Reading a lectin-domain surface, one antibody side chain at a time

A tyrosine near the C-terminal end of this target is the most distinctive residue of the site: its broad ring can be packed against, and its hydroxyl can hydrogen bond. The target is a ricin B lectin domain-containing protein from a Frankia bacterium, and the domain family is best known for binding sugars. The binder is an antibody Fv, with a heavy chain (HC) and a light chain (LC).

Target sequence: MVNYVTGECLDSNGDGKIYTMDCNGGSYQVWRTSGSGTVVLTDAGTGLCLDSDGAGSAYTRTCNSGSTQQWRVSTQSDASKMFVNVASGRCLSTNATSYVFAGICISGGGGTYERWW

Starting binder, the first current lead: VH: QVQLVQSGAEVKKPGSSVKVSCKASGYTFTSHYIHWVRQAPGQGLEWMGWIRPKYDRTQYNEKFKGRVTITADKSTSTAYMELSSLRSEDTAVYYCARDGVARYYWGQGTTVTVSS VL: DIQMTQSPSSLSASVGDRVTITCKASQNIYDNLAWYQQKPGKAPKSLISSATTLQSGVPSRFSGSGSGTDFTLTISSLQPEDFATYFCQQFMGKWSTFGQGTKVEIK

Predicted complex (target, then binder):
């Protein structure tokens, strides 16, 4: 998963932290999807699932069947994707400090930090 | 230890350009963003733009309407900010900063004075 | 862009006083907020990251609280070296914006 604005890859570690960093082709930057339209995102390197709380903190955790680990995929006109947390309605995002969070979804034609390839 | 060392103070005339340097050390230069922020006398801080040196990607604050250009030289671990068509309101201290976890690491600042 | 509004713009206090400074964001920024101390002629010094995380080497009398749109920096017992300008920074969206600053002066 590559961020549209920053060009960095989504990465996670065994402590359940999530962030972006330089794309390295490693398993910690490989995200396996299960489902269609609404997905669970699992880090291939850790086996942990992408998760978020109601305050917009993002992290990885042991996979469960809860809505905080479920993400609606919204494909944009240029084929980039937004990932909307089912529990909170917030979008997976990053910024130019490599921080990852679930923020207010900013949609429409303008590319923003919420868009991923 | 992260260090950002900036070039010295400059006095410029309206309509000219200034190019401020920011030499980085204590980390892998290409693995982080460099931000530029200015502070006019008695005013708050204003973000100008960033560069990601590895990819040569930039973003600019639209307030500057294309007057700002941020570049990097990977061989010297140095970032540059050039501000053109200088006006008296561009008189400020210009900082470079490296990203961190919800914080910046700041250079010492460069005073640019624009006077006729 | 996201506007950050600090309150108050200045205050006078004595050594030993408890000082509180607030920042309000124009939209939800979650915990994407830092607090800085700046002394005249010096670059900003990081105090708090991620709204509540005290930075290494910063005295424990400094604390940050809040999330979403309302944030507070607290100095529990003001010391002589704490007379400075304090400001917040948001890290959400395309670019950072800063609070206008709060000058803490000797009473």
């Amino acid at each position: 998963m590559v961020n549209y604005v920053t060009g960095e890859c989504l990465d996670s570690n065994g402590d359940g932290k999530i962030y972006t960093m330089d794309c390295n082709g490693g398993s910690y930057q490989v995200w396996r999807t299960s489902g269609s339209g609404t997905v669970v995102l699992t880090d291939a390197g850790t086996g942990l699932c992408l998760d978020s709380d109601g305050a917009g903190s993002a992290y990885t955790r042991t996979c469960n069947s809860g809505s905080t680990q479920q993400w609606r995929v919204s494909t944009q006109s240029d084929a980039s994707k937004m990932f909307v947390n089912v529990a909170s309605g917030r979008c997976l995002s990053t910024n130019a400090t490599s921080y990852v969070f679930a923020g207010i979804c900013i949609s429409g034609g303008g590319g923003t930090y919420e868009r991923w390839w | 230890q992260v260090q950002l060392v900036q070039s010295g103070a400059e006095v410029k005339k309206p309509g000219s350009s200034v190019k401020v340097s920011c030499k980085a050390s204590g980390y892998t230069f290409t693995s982080h963003y460099i931000h530029w922020v200015r502070q006019a006398p008695g005013q708050g801080l204003e973000w100008m733009g960033w560069i990601r040196p590895k990819y040569d990607r930039t973003q600019y604050n639209e307030k500057f309407k294309g007057r700002v250009t941020i570049t990097a030289d990977k061989s010297t671990s140095t970032a540059y900010m050039e501000l053109s068509s200088l006006r008296s309101e561009d008189t400020a201290v210009y900082y470079c900063a490296r990203d961190g976890v919800a914080r910046y690491y700041w250079g010492q600042g460069t005073t640019v004075t624009v006077s006729s | 862009d996201i506007q950050m509004t600090q309150s108050p713009s200045s205050l006078s206090a004595s050594v030993g006083d408890r000082v509180t400074i607030t920042c309000k964001a124009s939209q939800n920024i979650y915990d994407n907020l830092a607090w800085y101390q700046q002394k005249p002629g010096k670059a900003p010094k990081s105090l708090i990251s991620s709204a509540t995380t005290l930075q290494s080497g910063v005295p424990s009398r400094f604390s940050g609280s809040g999330s979403g749109t309302d944030f507070t920096l607290t100095i529990s017992s003001l010391q002589p070296e704490d007379f400075a300008t304090y400001f917040c920074q948001q890290f959400m969206g395309k670019w950072s914006t800063f609070g206008q600053g709060t000058k803490v002066e000797i009473k």

That tyrosine is Tyr113. Around it lie acidic residues such as Glu8 and Asp22, small ones such as Gly56 and Ala96, and two more aromatics, Tyr99 and Phe101. Residues are numbered sequentially along each chain. Every structure and every verdict on binding here comes from prediction; nothing has been measured. For the starting binder, the model cannot place the antibody on the target reliably, so its contacts cannot be read.

1. What happens when HC Tyr33, in the first heavy-chain loop (CDR-H1), becomes glutamine? With Tyr33Gln, predicted binding is weaker, and the start remains the current lead. Neither version is placed reliably, so the contacts cannot explain the result. The change replaces a broad aromatic ring with a smaller, polar amide, and the lost packing surface may be part of the cost.

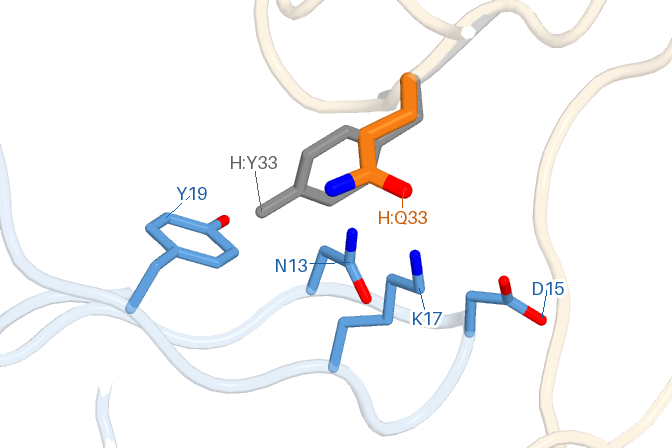
HC Tyr33Gln, with the old side chain in gray, the new one in orange and target residues Asn13, Asp15, Lys17 and Tyr19 in blue; the old binder is laid onto the new pose. Each close-up shows one of several predicted models, with close polar atoms joined by dashes; the discussion ignores those that don't recur across predictions.

2. Can a smaller ring serve at HC Tyr55 in CDR-H2 while LC Tyr30 in CDR-L1 loses its side chain? The mutant pairs HC Tyr55His with LC Tyr30Gly and is predicted to destabilize the complex, so the start stays in the lead. Histidine is smaller and more polar than tyrosine, and glycine offers no side chain at all. Less surface to pack with is a plausible reason, but there is no dependable pose to check, and the two changes cannot be separated.

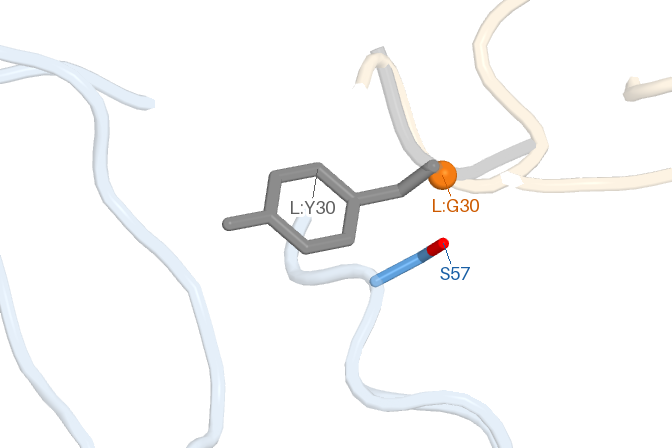
LC Tyr30Gly beside target residue Ser57, with the old binder laid onto the new pose.

3. Would greasy, branched side chains do the work of two heavy-chain tyrosines? In this mutant HC Tyr33Ile and HC Tyr55Leu come together, and predicted binding is weaker; the start is still the current lead. Both changes keep nonpolar bulk but give up an aromatic ring and a hydroxyl. Either loss could matter, at either position, and the uncertain placement leaves the question open.

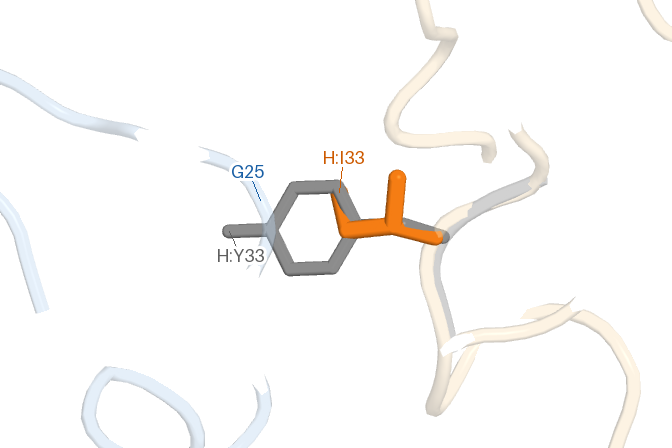
HC Tyr33Ile beside target residue Gly25, with the old binder laid onto the new pose.

4. What if HC Asp99 in CDR-H3 gives up its charge while LC Gly93 in CDR-L3 gains a ring? HC Asp99Ser with LC Gly93His makes a mutant whose predicted binding is weaker, and the start is kept. Serine is polar but uncharged, whereas histidine puts bulk where there was none. Crowding at position 93 is one possible reason, though no trustworthy contacts support it.

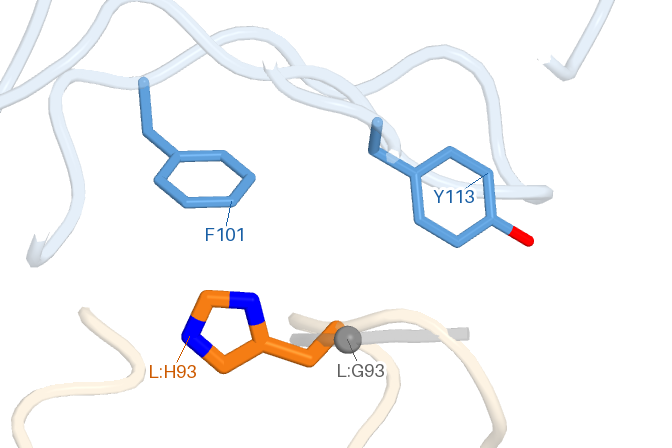
LC Gly93His with target residues Phe101 and Tyr113.

5. How do HC Trp50Phe, in CDR-H2, and LC Asn32Pro, in CDR-L1, fare together? The pair is expected to destabilize the complex, and the start goes on as the current lead. Phenylalanine is aromatic but smaller than tryptophan and lacks its ring NH. Proline removes a polar amide and stiffens the chain, which may disturb the loop. Which change does the harm is unknown, and the model gives no firm pose to consult.

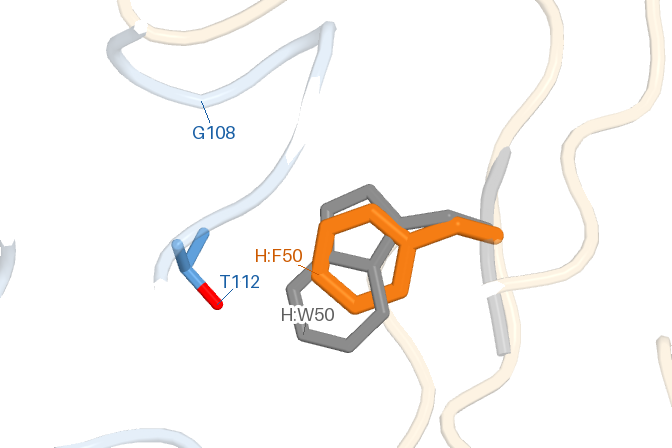
HC Trp50Phe with target residues Gly108 and Thr112, the old binder laid onto the new pose.

6. Does the light chain need the hydroxyl of Tyr30, or the bare glycine at position 93? LC Tyr30Phe and LC Gly93Ser are made together, and the mutant's predicted binding is weaker than that of the start, which holds its place. The first change removes only a hydroxyl; the second adds a small polar side chain. Both are modest, and without a reliable pose the contacts do not say why the pair falls short.

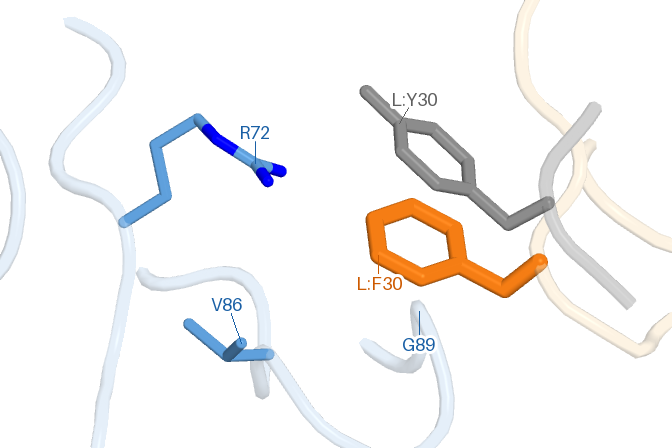
LC Tyr30Phe with target residues Arg72, Val86 and Gly89, the old binder laid onto the new pose.

7. Can leucine stand in for HC Tyr33 while LC Phe91, in CDR-L3, turns into arginine? The mutant with HC Tyr33Leu and LC Phe91Arg is predicted to bind more weakly, so the start carries on. Leucine lacks the aromatic ring, and arginine trades a nonpolar ring for a long, positively charged chain. Lost aromatic surface is a reasonable suspicion at both positions, but placement is again too uncertain to test it.

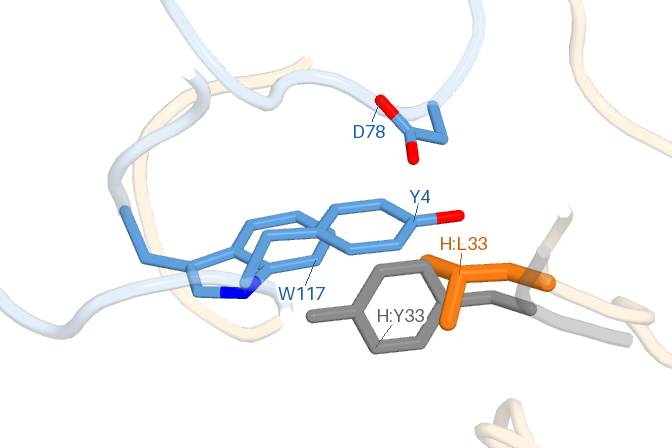
HC Tyr33Leu with target residues Tyr4, Asp78 and Trp117, the old binder laid onto the new pose.

8. What if HC Tyr33 keeps its ring but drops the hydroxyl, and LC Lys94 in CDR-L3 flips its charge? With HC Tyr33Phe and LC Lys94Glu, predicted binding is far stronger, and this mutant becomes the current lead. The antibody now has a confident placement. HC Phe33 rests against the target's Thr6, Glu8 and Ala96, and LC Glu94 against Tyr113. A nonpolar ring plausibly suits the Ala96 surface. Glu94 also lies near the target's Glu114, an unfavorable pairing of like charges, so the contacts do not show why glutamate would help, or how the credit divides.

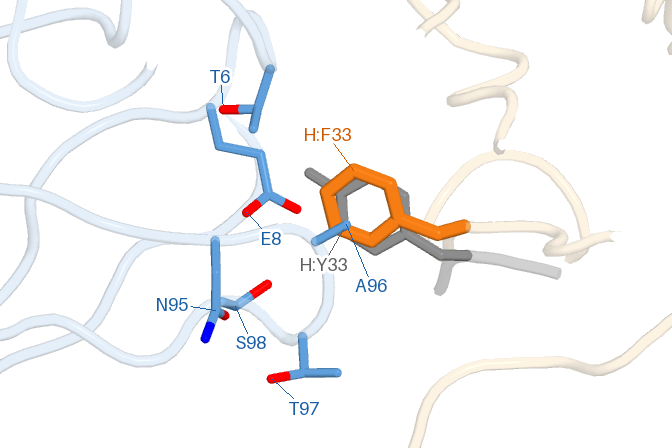
HC Tyr33Phe with target residues Thr6, Glu8, Asn95, Ala96, Thr97 and Ser98.

9. Would a different ring at HC position 33, and an uncharged LC position 94, do as well? HC Phe33His and LC Glu94Val together make predicted binding far weaker, and the lead from mutant 8 is kept. The confident placement disappears, and with it the modelled contacts of Phe33 with Thr6, Glu8 and Ala96 and of Glu94 with Tyr113. Histidine is smaller and more polar than phenylalanine, which may suit this surface less, but valine's share of the damage is unresolved.

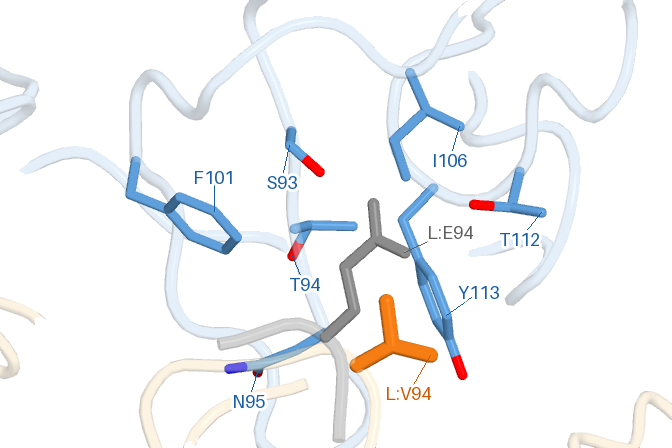
LC Glu94Val with target residues Ser93, Thr94, Asn95, Phe101, Ile106, Thr112 and Tyr113, the mutant laid onto the earlier design's pose.

10. What if LC position 32 turns greasy while LC position 94 gains an aromatic ring? LC Asn32Ile and LC Glu94Tyr are combined, and the mutant is predicted to destabilize the complex; the lead does not change. Tyr94 does reach further, packing on Gly111, Thr112 and Tyr113 and hydrogen bonding to the backbone of Gly111 and Thr112. But Ile32 keeps only its packing on Tyr99, having no polar group to replace Asn32's hydrogen bond. Elsewhere LC Tyr30 loses its bond to Asp53 and LC Gly93 its backbone bond to Asn95. Those losses may outweigh the gains.

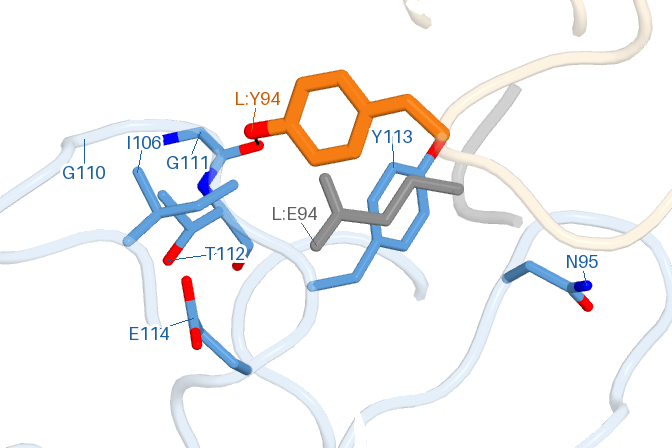
LC Glu94Tyr with target residues Asn95, Ile106, Gly110, Gly111, Thr112, Tyr113 and Glu114.

11. If LC Glu94 sits near the acidic Glu114, does a positive charge do better? LC Glu94Arg, made alone, gives weaker predicted binding, and the lead stands. Arg94 still packs on Tyr113, adds a backbone hydrogen bond to it, and removes the clash of like charges. HC Gln59 and LC Tyr30 also pick up contacts, with Val5 and Gly56 respectively. On paper this looks favorable, so the contacts do not explain the result.

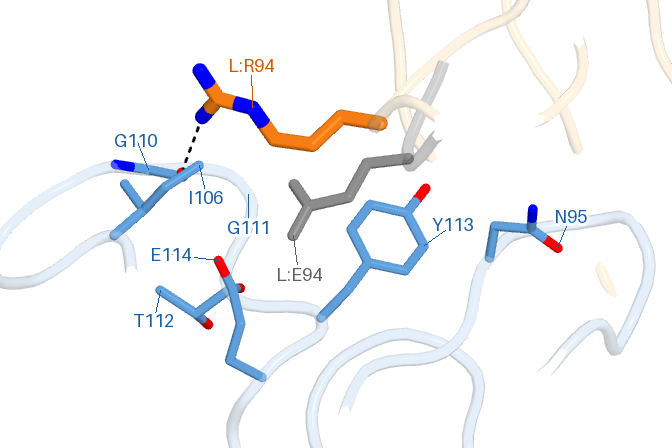
LC Glu94Arg with target residues Asn95, Ile106, Gly110, Gly111, Thr112, Tyr113 and Glu114.

12. How much rides on the hydroxyl of HC Tyr55? HC Tyr55Phe removes just that group, and predicted binding is far weaker, so the lead is unchanged. In the lead, Tyr55 packs on Gly7 and Glu8 and its side chain hydrogen bonds to the backbone of Cys23. Phenylalanine keeps the ring but cannot make that bond, the likeliest reason for the loss. The confident placement goes too.

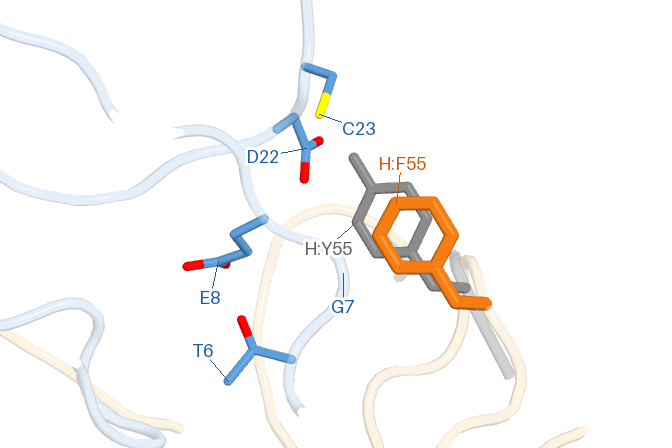
HC Tyr55Phe with target residues Thr6, Gly7, Glu8, Asp22 and Cys23.

13. Does LC position 30 need a polar ring, or will a compact nonpolar side chain do? LC Tyr30Leu, a single change, is predicted to stabilize the complex, and it becomes the current lead. Leu30 gives up Tyr30's hydrogen bonds to Asp53 and to the backbone of Ser57 but still packs on Ala55 and Ser57. HC Arg57 gains packing on Thr6 and Gly7, and LC Glu94 no longer sits close to Glu114, though LC Gly93 loses its backbone bond to Asn95. Nonpolar packing may simply be enough here.

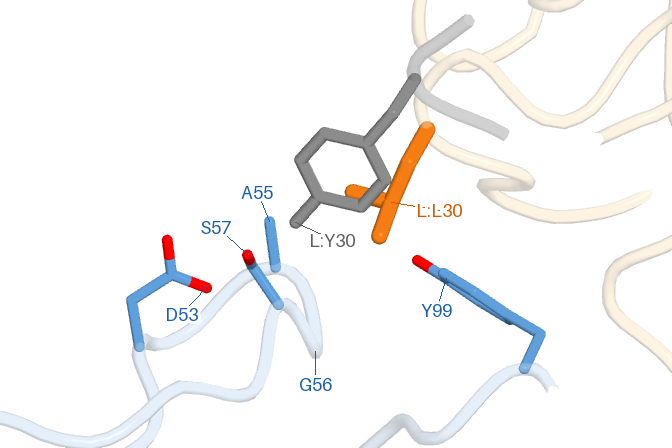
LC Tyr30Leu with target residues Asp53, Ala55, Gly56, Ser57 and Tyr99.

14. What do a longer amide at LC position 32 and a branched side chain at LC position 92 bring? With LC Asn32Gln and LC Met92Leu, predicted binding is stronger again, and this mutant takes over as the current lead. Gln32 loses Asn32's hydrogen bond to Tyr99 but still packs on that residue. Leu92 touches both Tyr99 and Phe101, where Met92 met only Phe101, and LC Leu30 now reaches Gly56 and Tyr99. Fuller nonpolar packing around the aromatics is a fair inference; the share of each change is unknown.

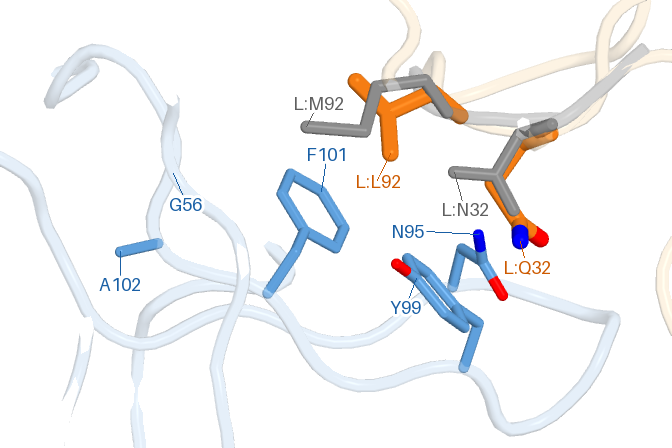
LC Met92Leu and LC Asn32Gln with target residues Gly56, Asn95, Tyr99, Phe101 and Ala102.

15. Can an aromatic ring at LC position 30 improve on leucine, with HC Tyr104 in CDR-H3 losing its hydroxyl? HC Tyr104Phe plus LC Leu30Phe leaves predicted binding about the same, so the lead is not replaced. Phe30 adds contact with Phe101, and HC Phe104 just grazes Thr97. Against that, HC Lys54 loses its salt bridge with Asp22, and HC Gln59 lets go of Tyr113. The gains and losses may roughly cancel.

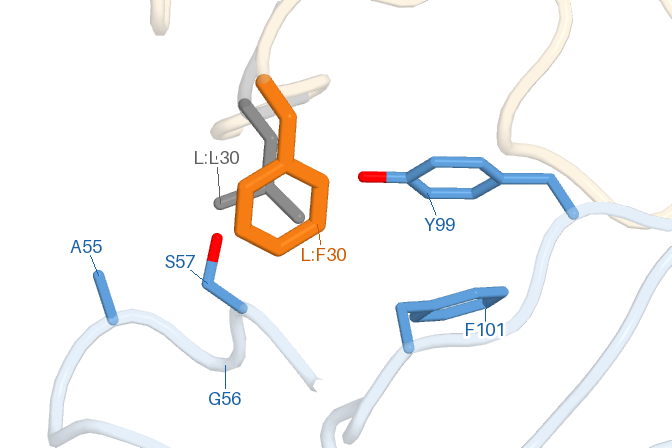
LC Leu30Phe with target residues Ala55, Gly56, Ser57, Tyr99 and Phe101.

The best design overall is mutant 14, which carries HC Tyr33Phe with LC Tyr30Leu, Asn32Gln, Met92Leu and Lys94Glu. It is predicted to bind far more strongly than the start.

Final binder: VH: QVQLVQSGAEVKKPGSSVKVSCKASGYTFTSHFIHWVRQAPGQGLEWMGWIRPKYDRTQYNEKFKGRVTITADKSTSTAYMELSSLRSEDTAVYYCARDGVARYYWGQGTTVTVSS VL: DIQMTQSPSSLSASVGDRVTITCKASQNILDQLAWYQQKPGKAPKSLISSATTLQSGVPSRFSGSGSGTDFTLTISSLQPEDFATYFCQQFLGEWSTFGQGTKVEIK

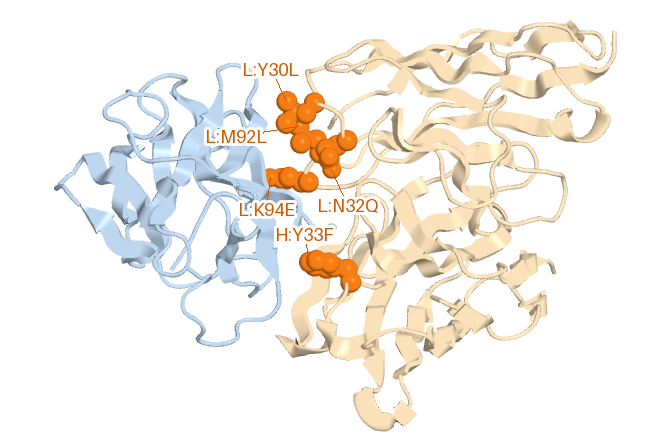
The whole final complex, with the target in pale blue, the binder in pale orange and the side chains that differ from the start as orange spheres.

What does this target want from a binder? The predictions favor a heavy chain that combines a nonpolar ring with well-placed polar groups. At HC position 33, phenylalanine lies against Thr6, Glu8 and Ala96; glutamine alone did worse, as did isoleucine, leucine and histidine in pairs. HC position 55 should stay tyrosine, since losing only its hydroxyl was costly. HC Arg52 and Lys54 form modelled salt bridges with the acids Glu8 and Asp22, so positive charge fits there, though neither was varied. HC Trp50 and Gln59 both pack on and hydrogen bond to Tyr113.

On the light chain, the predictions favor nonpolar side chains facing Tyr99 and Phe101. Leucine at position 30 is supported by a change made alone, while glutamine at 32 and leucine at 92 were tested only together. Glutamate at position 94 is the best choice seen, for reasons the contacts leave unclear; arginine there was weaker by itself. It also seems wise to avoid adding a side chain at LC Gly93, proline at LC 32 or a charge at LC Phe91, though each of those warnings rests on paired changes.